Antibody mutations against a bacterial MOSC domain-containing protein

A proline in a helix, surrounded by aromatic side chains from an antibody Fv, marked the middle of the site on the target, a bacterial MOSC domain-containing protein. All structures and binding outcomes described here were computed, not measured.

Target sequence: MSVMKKVVALFIAEDGEAPMQAVDTVQLESGKGIVGDRYYHDKGTFSEKLAGLPDRELTLIESEKIADFNQTFGFDFSSGDFRRNIVTEGVDLNSLVDQEFSIGAVRLRGIRLCEPCAHLAGVLVPELLPGMVHKAGLRAQILEDGLINISDPIQI

Starting antibody: VH: QVQLVESGGGVVRPGRSLRLSCAASGFTLSDYFMNWVRQAPGKGLEWVAYIIPSGNKTYYRDSVKGRFTISRDDSKNTLYLQMNSLRTEDTAVYYCARLDFEELSPNDAAYYMDVWGLGTTVTVSS VL: DIVMTQSPLSLSVTPGEPASISCRSSQSLDKETGLIYLDWYLQKPGHSPQLLIYLASERFSGVPDRFSGSGSGTEYTLKISRVEAEDVGVYYCMQNLFYPRTFGQGTKLEIK

Predicted starting complex, target first:
Amino acid sequence: MSVMKKVVALFIAEDGEAPMQAVDTVQLESGKGIVGDRYYHDKGTFSEKLAGLPDRELTLIESEKIADFNQTFGFDFSSGDFRRNIVTEGVDLNSLVDQEFSIGAVRLRGIRLCEPCAHLAGVLVPELLPGMVHKAGLRAQILEDGLINISDPIQI
Amino acid sequence: QVQLVESGGGVVRPGRSLRLSCAASGFTLSDYFMNWVRQAPGKGLEWVAYIIPSGNKTYYRDSVKGRFTISRDDSKNTLYLQMNSLRTEDTAVYYCARLDFEELSPNDAAYYMDVWGLGTTVTVSS
Amino acid sequence: DIVMTQSPLSLSVTPGEPASISCRSSQSLDKETGLIYLDWYLQKPGHSPQLLIYLASERFSGVPDRFSGSGSGTEYTLKISRVEAEDVGVYYCMQNLFYPRTFGQGTKLEIK
């Protein structure tokens, strides 16, 4: 029995302090991120010298890594507690750094790993820092505008 | 002066309840992870429970899960441990302890229990 | 739960002599971060525990420099270069990496 590579949850937050809200569909815009998400408006039309470096347009995390963390450490975090936009199943996100991939009809490029944030660990649990090193997700660049829905297939 | 003072200990029969309090001064409880740690007579230290800064998640050792509840009242800057269905093996001195969290870099931190209370004694016997 | 095993369980030391206490964990406390969440506490007679060492080797504020911690993997050591009368008590190691937090069984230090 094989596990299909797919989206299992989607989250956005209105601002940096708001709880992540589960949604069924997100609109992706190249160069801006996810419509309605906390970074979409804050990133505006910035064109800086460092703009050639891919910005944090969206973030992904493996549901398997969340489940493993909860089981290993005895916690009960939900997938939204890690504040990533796209929760995946059946895909090794770490292998997608510098790789193009698609979710549904949307083309993306993996940019770098998301590492555990000390500030987040200070408000969730301290064990997040040592427990999620190299397991806390992927930052990706949006190559084409489009919609992503729950259950969309992921193709490498 | 940073200080923690526990109260509410006593002698009770098995199956009864007690509520411990831990009054904090010199700092705001909701800025920290707060713990209960116990020590049975002549024995070592045993972690019991902690509550996260937001207050909305609590964690317990298996032997007390379902019987003990850690909570706090931010208006009184006081931590609590509600202990129900007490057993003789719950007999111990109970300490509250503050876990300090020190960001070292965006992805690194130190954390340790830097402030301990004076302890309050709970004796469960028939 | 991660088992922390201390040795010796008690020791008697002549004032001015060194002391060494070992702590073994049932799993490695080394992680990719390089930070080792292993702490040492002292409980003096009749008192609550006090922090001595965190991150395996970092002295807490106000702790005399005669105390030092070291180790990696599953093996950790607390050393006192010259034992003083005020060092009497029970020493505990604690791992703070895995949930739940667990302590060693303690090492009682006495003056000979």
């Amino acid at each position: 029995m094989s596990v299909m590579k797919k989206v299992v949850a989607l989250f956005i937050a209105e601002d940096g302090e708001a709880p992540m809200q589960a949604v069924d569909t997100v609109q992706l815009e190249s160069g801006k991120g996810i419509v309605g998400d906390r970074y979409y408006h804050d990133k505006g039309t910035f064109s800086e010298k460092l703009a050639g470096l891919p910005d944090r347009e969206l973030t992904l995390i493996e549901s398997e890594k969340i489940a493993d963390f909860n089981q290993t450490f005895g916690f009960d975090f939900s997938s939204g507690d890690f504040r990533r936009n796209i929760v995946t199943e059946g895909v090794d996100l770490n292998s997608l750094v510098d790789q193009e991939f698609s979710i549904g009809a949307v083309r993306l490029r993996g940019i770098r790993l998301c590492e555990p944030c000390a500030h987040l660990a200070g408000v969730l649990v301290p064990e997040l820092l040592p427990g999620m090193v190299h397991k806390a997700g992927l930052r990706a660049q949006i190559l084409e505008d489009g919609l992503i829905n729950i259950s969309d297939p992921i193709q490498i | 002066q940073v200080q923690l003072v526990e109260s509410g200990g006593g002698v009770v029969r098995p199956g009864r309840s007690l509520r411990l309090s831990c009054a904090a001064s010199g700092f705001t409880l909701s800025d920290y992870f707060m713990n209960w740690v116990r020590q049975a007579p002549g024995k070592g230290l045993e972690w019991v429970a902690y509550i996260i800064p937001s207050g909305n998640k609590t964690y317990y050792r298996d032997s007390v899960k379902g019987r003990f509840t850690i909570s706090r009242d931010d208006s009184k800057n006081t931590l609590y441990l509600q202990m129900n269905s007490l057993r003789t093996e719950d007999t111990a001195v109970y300490y509250c302890a503050r876990l300090d969290f020190e960001e070292l870099s965006p992805n690194d931190a130190a954390y340790y229990m830097d402030v301990w209370g004076l302890g309050t004694t709970v004796t469960v016997s028939s | 739960d991660i088992v922390m095993t201390q040795s010796p369980l008690s020791l008697s030391v002549t004032p001015g002599e060194p002391a060494s206490i070992s702590c073994r964990s049932s799993q490695s406390l080394d992680k990719e971060t390089g930070l080792i969440y292993l702490d040492w506490y002292l409980q003096k007679p009749g008192h609550s525990p006090q922090l001595l060492i965190y991150l395996a080797s970092e002295r807490f504020s106000g702790v005399p420099d005669r105390f030092s911690g070291s180790g990696s993997g599953t093996e950790y050591t607390l050393k006192i270069s010259r034992v003083e009368a005020e060092d009497v008590g029970v020493y505990y190691c604690m791992q703070n990496l895995f949930y739940p937090r667990t302590f060693g069984q303690g090492t009682k230090l006495e003056i000979k």

Antibody residues carry the prefix VH or VL, residues without one belong to the target, and numbering is sequential along each chain. The proline was P126, contacted at the start by VH F33, VH F101 and VH Y111. Each step made a mutation in the incumbent, the best design up to that point.

With VH P53R in place, the target was predicted to be engaged far better than by the starting design. The proline in CDR-H2 had only grazed G122 and V123. Arginine packed against G122 and hydrogen bonded to its backbone, suggesting that a long side chain could settle onto the helix where glycine leaves it exposed. Nearby, VH Y59 gained a hydrogen bond to D76 and lost its packing on V125, while VH Y50 lost its hydrogen bond to E127. This variant became the incumbent.

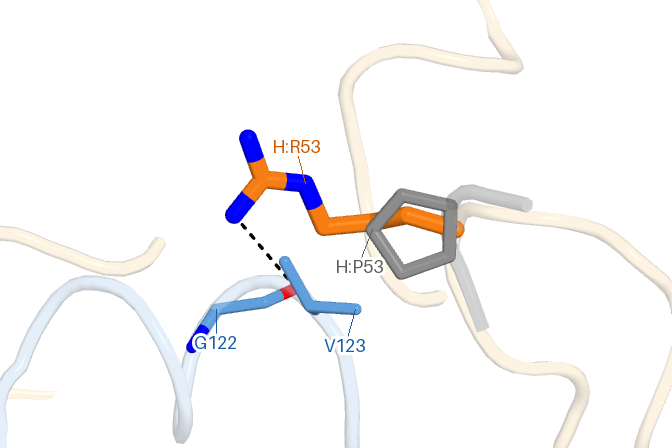
VH P53R beside G122 and V123, with the old side chain in gray, the new one in orange and target residues in blue. Each close-up shows one of several predicted models, with close polar atoms joined by dashes; the text counts only contacts that most of the models share.

The next step was VH F101M, and relative to the incumbent, predicted binding improved. In CDR-H3, phenylalanine had rested on A118, A121, G122, P126 and L129. Methionine kept all of these except L129. A flexible nonpolar chain may have fitted this patch of small helical residues more comfortably than a rigid ring. The mutation was carried forward alongside VH P53R.

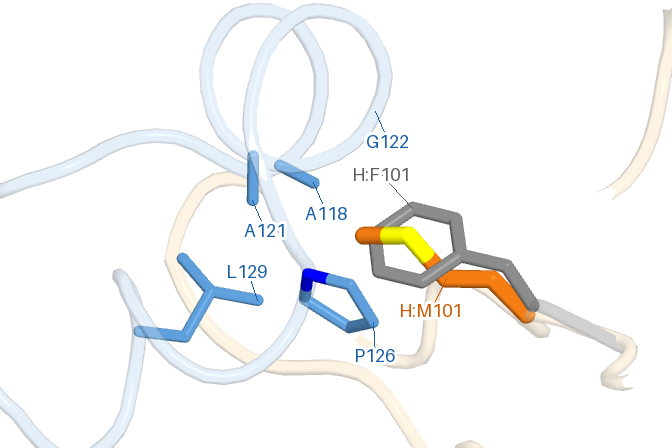
VH F101M with target residues A118, A121, G122, P126 and L129.

When VH M101Y was included, the antibody was expected to underperform the incumbent by a wide margin. Tyrosine kept methionine's packing on A121, G122 and P126, lost that on A118, and hydrogen bonded to the backbone of A118 and G122. Those bonds apparently did not repay the cost of fitting a stiff ring and its polar hydroxyl against the helix. Methionine stayed.

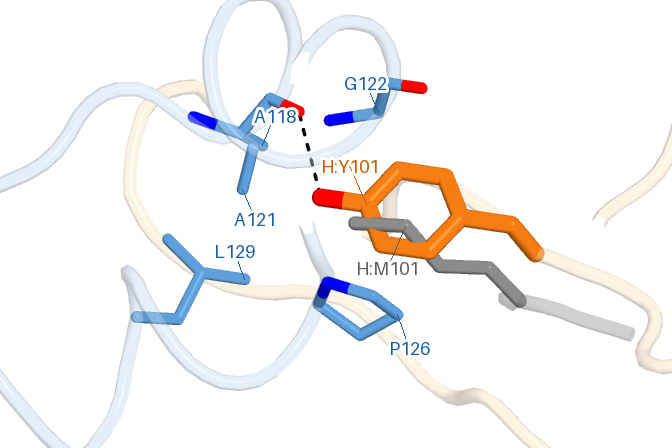
VH M101Y with target residues A118, A121, G122, P126 and L129.

With VH R53H, modelled engagement of the target was far worse than the incumbent's. Histidine preserved the hydrogen bond to the G122 backbone but not arginine's packing there. VH F33 also lost contact with L124, and VL Y99 shifted from E127 to G74. The hydrogen bond alone therefore seemed insufficient, and arginine, which was retained, probably owed part of its advantage to its reach.

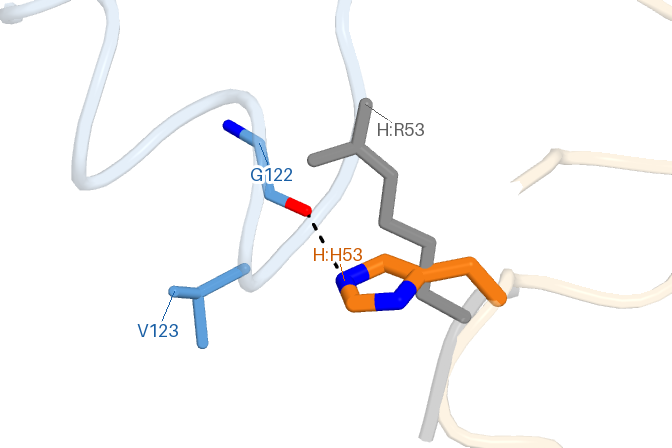
VH R53H beside target residues G122 and V123.

For VH F33L, computed binding deteriorated sharply relative to the incumbent. This CDR-H1 phenylalanine had spanned G122, L124, V125 and P126, whereas leucine reached only V125 and P126. VH L99 picked up a contact with P126, but that evidently could not replace a broad ring lying across a nonpolar surface. The mutation was dropped.

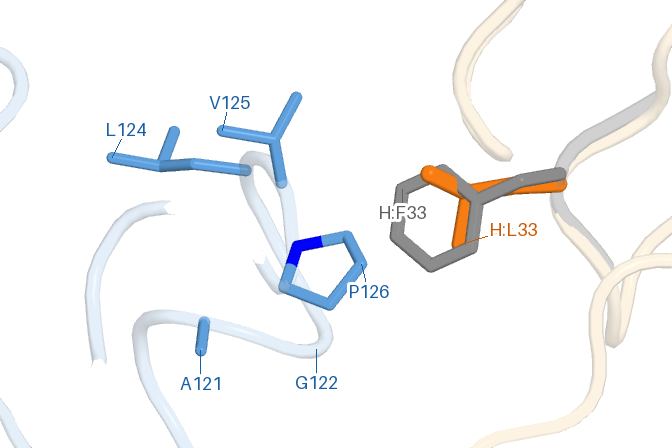
VH F33L with target residues A121, G122, L124, V125 and P126.

Carrying VH N107D, the antibody was predicted to bind less well than the incumbent. The CDR-H3 asparagine had hydrogen bonded to the backbone of P116, while aspartate merely brushed E115, P116, C117 and L129. Beyond removing that bond, the mutation put a negative charge near the acidic E115, a plausible source of the penalty. Asparagine was kept.

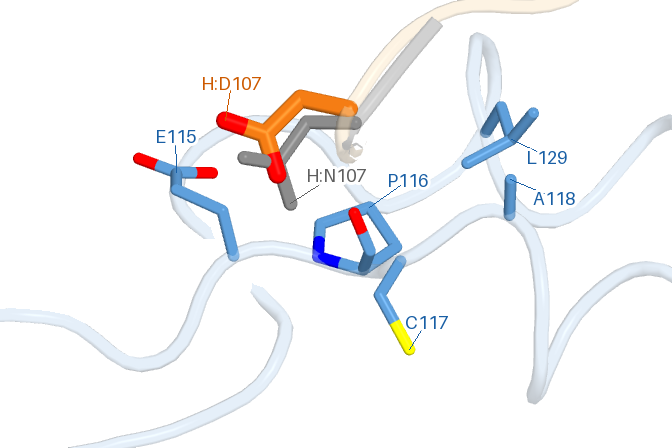
VH N107D with target residues E115, P116, C117, A118 and L129.

With VL Y99L in place, the target was engaged better than by the incumbent, according to the prediction. The CDR-L3 tyrosine had lain against F75 and E127. Leucine kept the F75 contact, and its backbone formed a hydrogen bond with that of F73. VH Y50 now packed against F75 and E127 and recovered its hydrogen bond to E127, although VL K31 left P130. The smaller side chain may have let its neighbors settle closer to the target. It joined VH P53R + VH F101M in the incumbent.

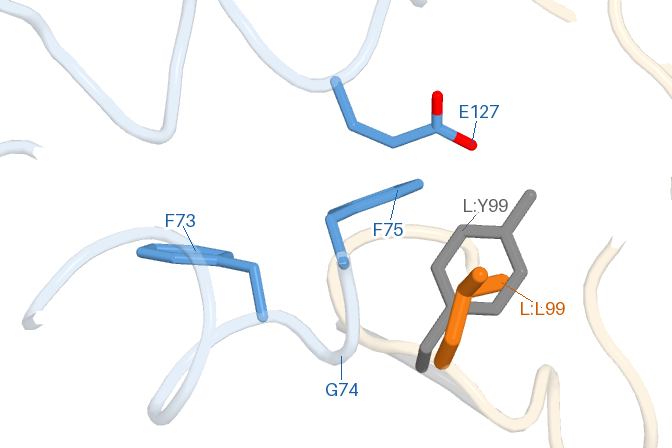
VL Y99L with target residues F73, G74, F75 and E127.

Next came VH Y59V, and modelled binding deteriorated against this incumbent. Tyrosine in CDR-H2 had contacted F75 and D76 and hydrogen bonded to the latter. Valine touched only F75, presumably because it was too short to reach D76, and it had no hydroxyl to offer. The losses extended to F73, which parted from VL K31 and VL L97 and lost its backbone bond with VL L99. Tyrosine remained.

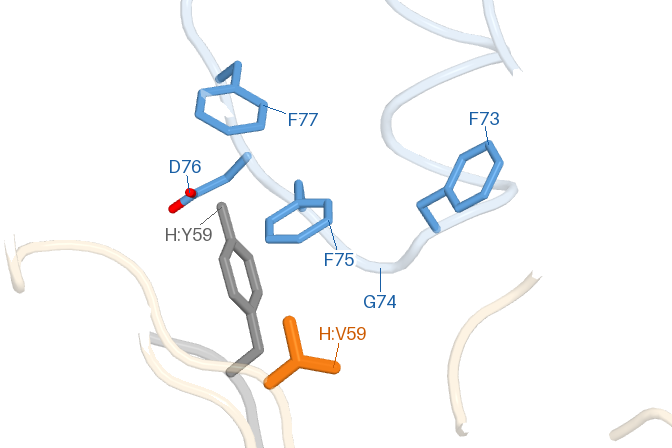
VH Y59V beside the target stretch from F73 to F77.

As long as VL E32N was included, the antibody was expected to track the incumbent closely. The CDR-L1 glutamate had packed against H134 and hydrogen bonded to it, while asparagine made only glancing contact with V133. The H134 interaction thus appeared to be worth little, as is common for polar contacts that compete with water. The incumbent stood.

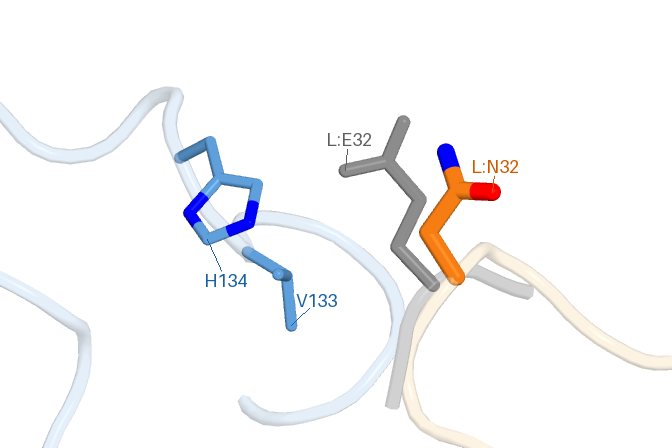
VL E32N beside target residues V133 and H134.

With VH E103M, the target was predicted to be engaged about as well as by the incumbent. Glutamate and methionine both leaned on A118 from this CDR-H3 position. An alanine side chain offers only a methyl group, so the contact probably had no use for the charge. The mutation was not carried forward.

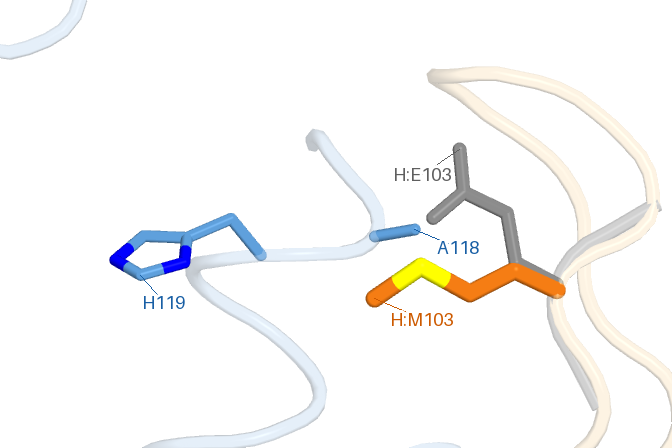
VH E103M beside target residues A118 and H119.

For VH N107T, computed binding persisted essentially unchanged from the incumbent. Threonine gave up asparagine's hydrogen bond to P116 and only skimmed E115, P116 and L129. Both threonine and aspartate lost this bond, yet only aspartate fell behind its incumbent, which pointed to charge as the likelier problem in that earlier step. Asparagine again stayed.

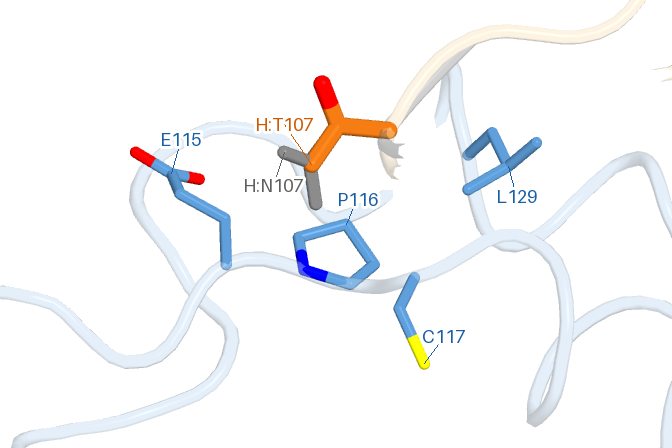
VH N107T with target residues E115, P116, C117 and L129.

An antibody that included VH P106E was expected to keep pace with the incumbent. The proline in CDR-H3 had made a backbone-to-backbone hydrogen bond with A118, and glutamate made the same one, which may explain why the side chain mattered so little. At P130, a contact from VL K31 replaced one from VH Y111. Proline was retained.

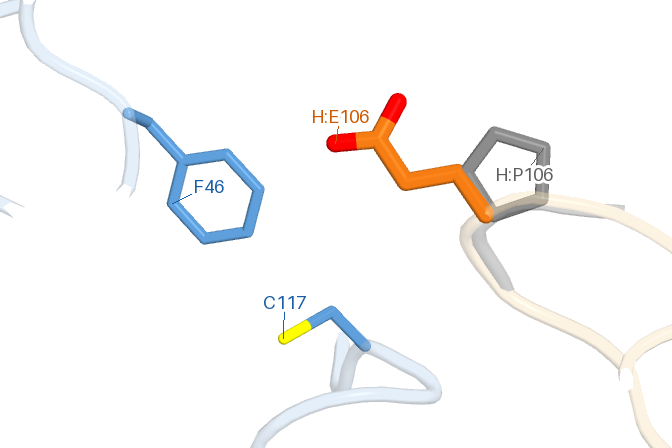
VH P106E beside target residues F46 and C117.

With VH E103V in place, modelled engagement roughly matched the incumbent's. The short, branched valine rested on A118 as glutamate had. Together with the methionine result, this suggested a position tolerant of changes in both length and charge. The incumbent was left as it was.

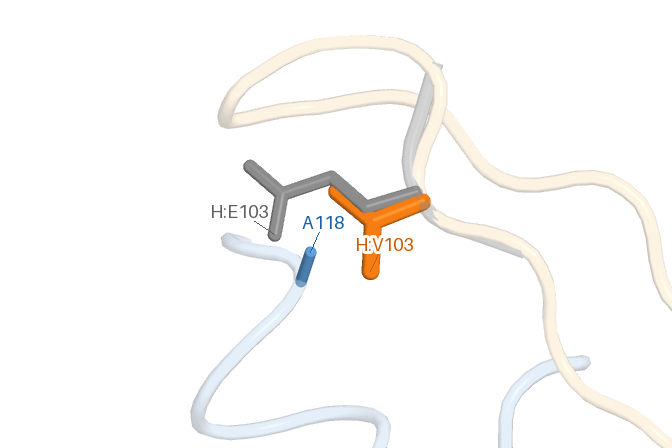
VH E103V beside target residue A118.

VH M101Y was then tried in the presence of VL Y99L, and predicted binding deteriorated relative to the incumbent. Tyrosine exchanged methionine's packing on A118 for a hydrogen bond to its backbone, while still covering A121, G122 and P126. VH Y111 lost P130, which VL K31 gained, and VL E32 reached V133. In both backgrounds, then, the ring seemed to suit this patch less well than methionine, which was kept.

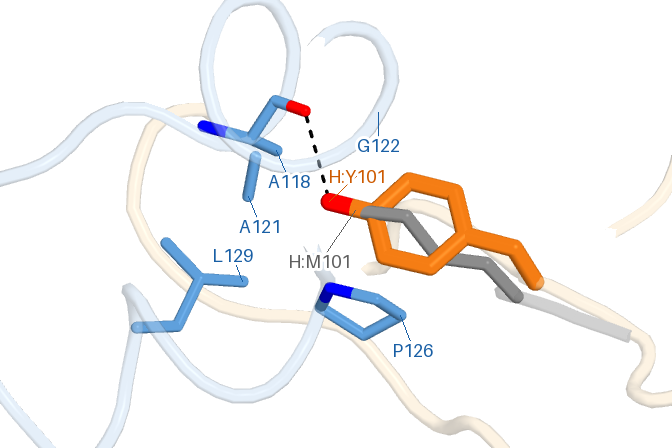
VH M101Y with target residues A118, A121, G122, P126 and L129.

The best design overall was VH P53R + VH F101M + VL Y99L. It was predicted to bind far better than the starting antibody, and its interface was modelled with confidence.

Final antibody: VH: QVQLVESGGGVVRPGRSLRLSCAASGFTLSDYFMNWVRQAPGKGLEWVAYIIRSGNKTYYRDSVKGRFTISRDDSKNTLYLQMNSLRTEDTAVYYCARLDMEELSPNDAAYYMDVWGLGTTVTVSS VL: DIVMTQSPLSLSVTPGEPASISCRSSQSLDKETGLIYLDWYLQKPGHSPQLLIYLASERFSGVPDRFSGSGSGTEYTLKISRVEAEDVGVYYCMQNLFLPRTFGQGTKLEIK

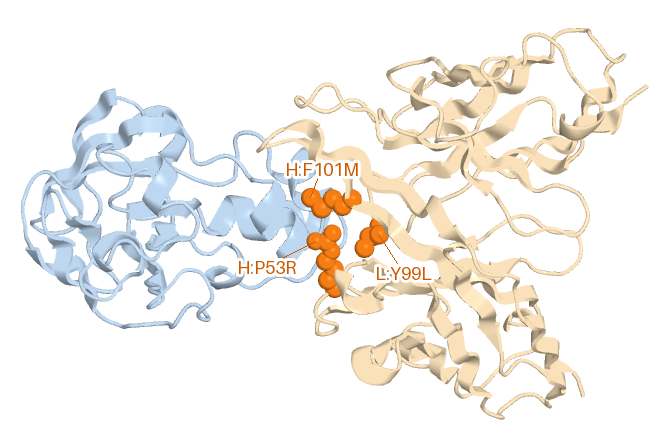
The final complex, with the target in pale blue, the antibody in pale orange and the side chains of VH P53R + VH F101M + VL Y99L as orange spheres.

The predictions favored a close fit over the largely helical stretch from A118 to P126: a broad aromatic ring at VH 33, a long arginine at VH 53 lying against G122, and a flexible nonpolar methionine at VH 101. Along F73 to D76, they favored a tyrosine at VH 59 that could both pack and hydrogen bond, and a compact leucine at VL 99. Salt bridges from VH K57 to D76 and from VL R101 to E127 appeared in both the starting and final models, but their worth was not tested.

VH 103, VH 106 and VL 32 accepted the replacements tried without gain, and VH 107 tolerated a neutral threonine. The predictions argued against smaller side chains at VH 33, VH 53 and VH 59, a negative charge at VH 107 near E115, and an aromatic ring at VH 101, even one that added hydrogen bonds.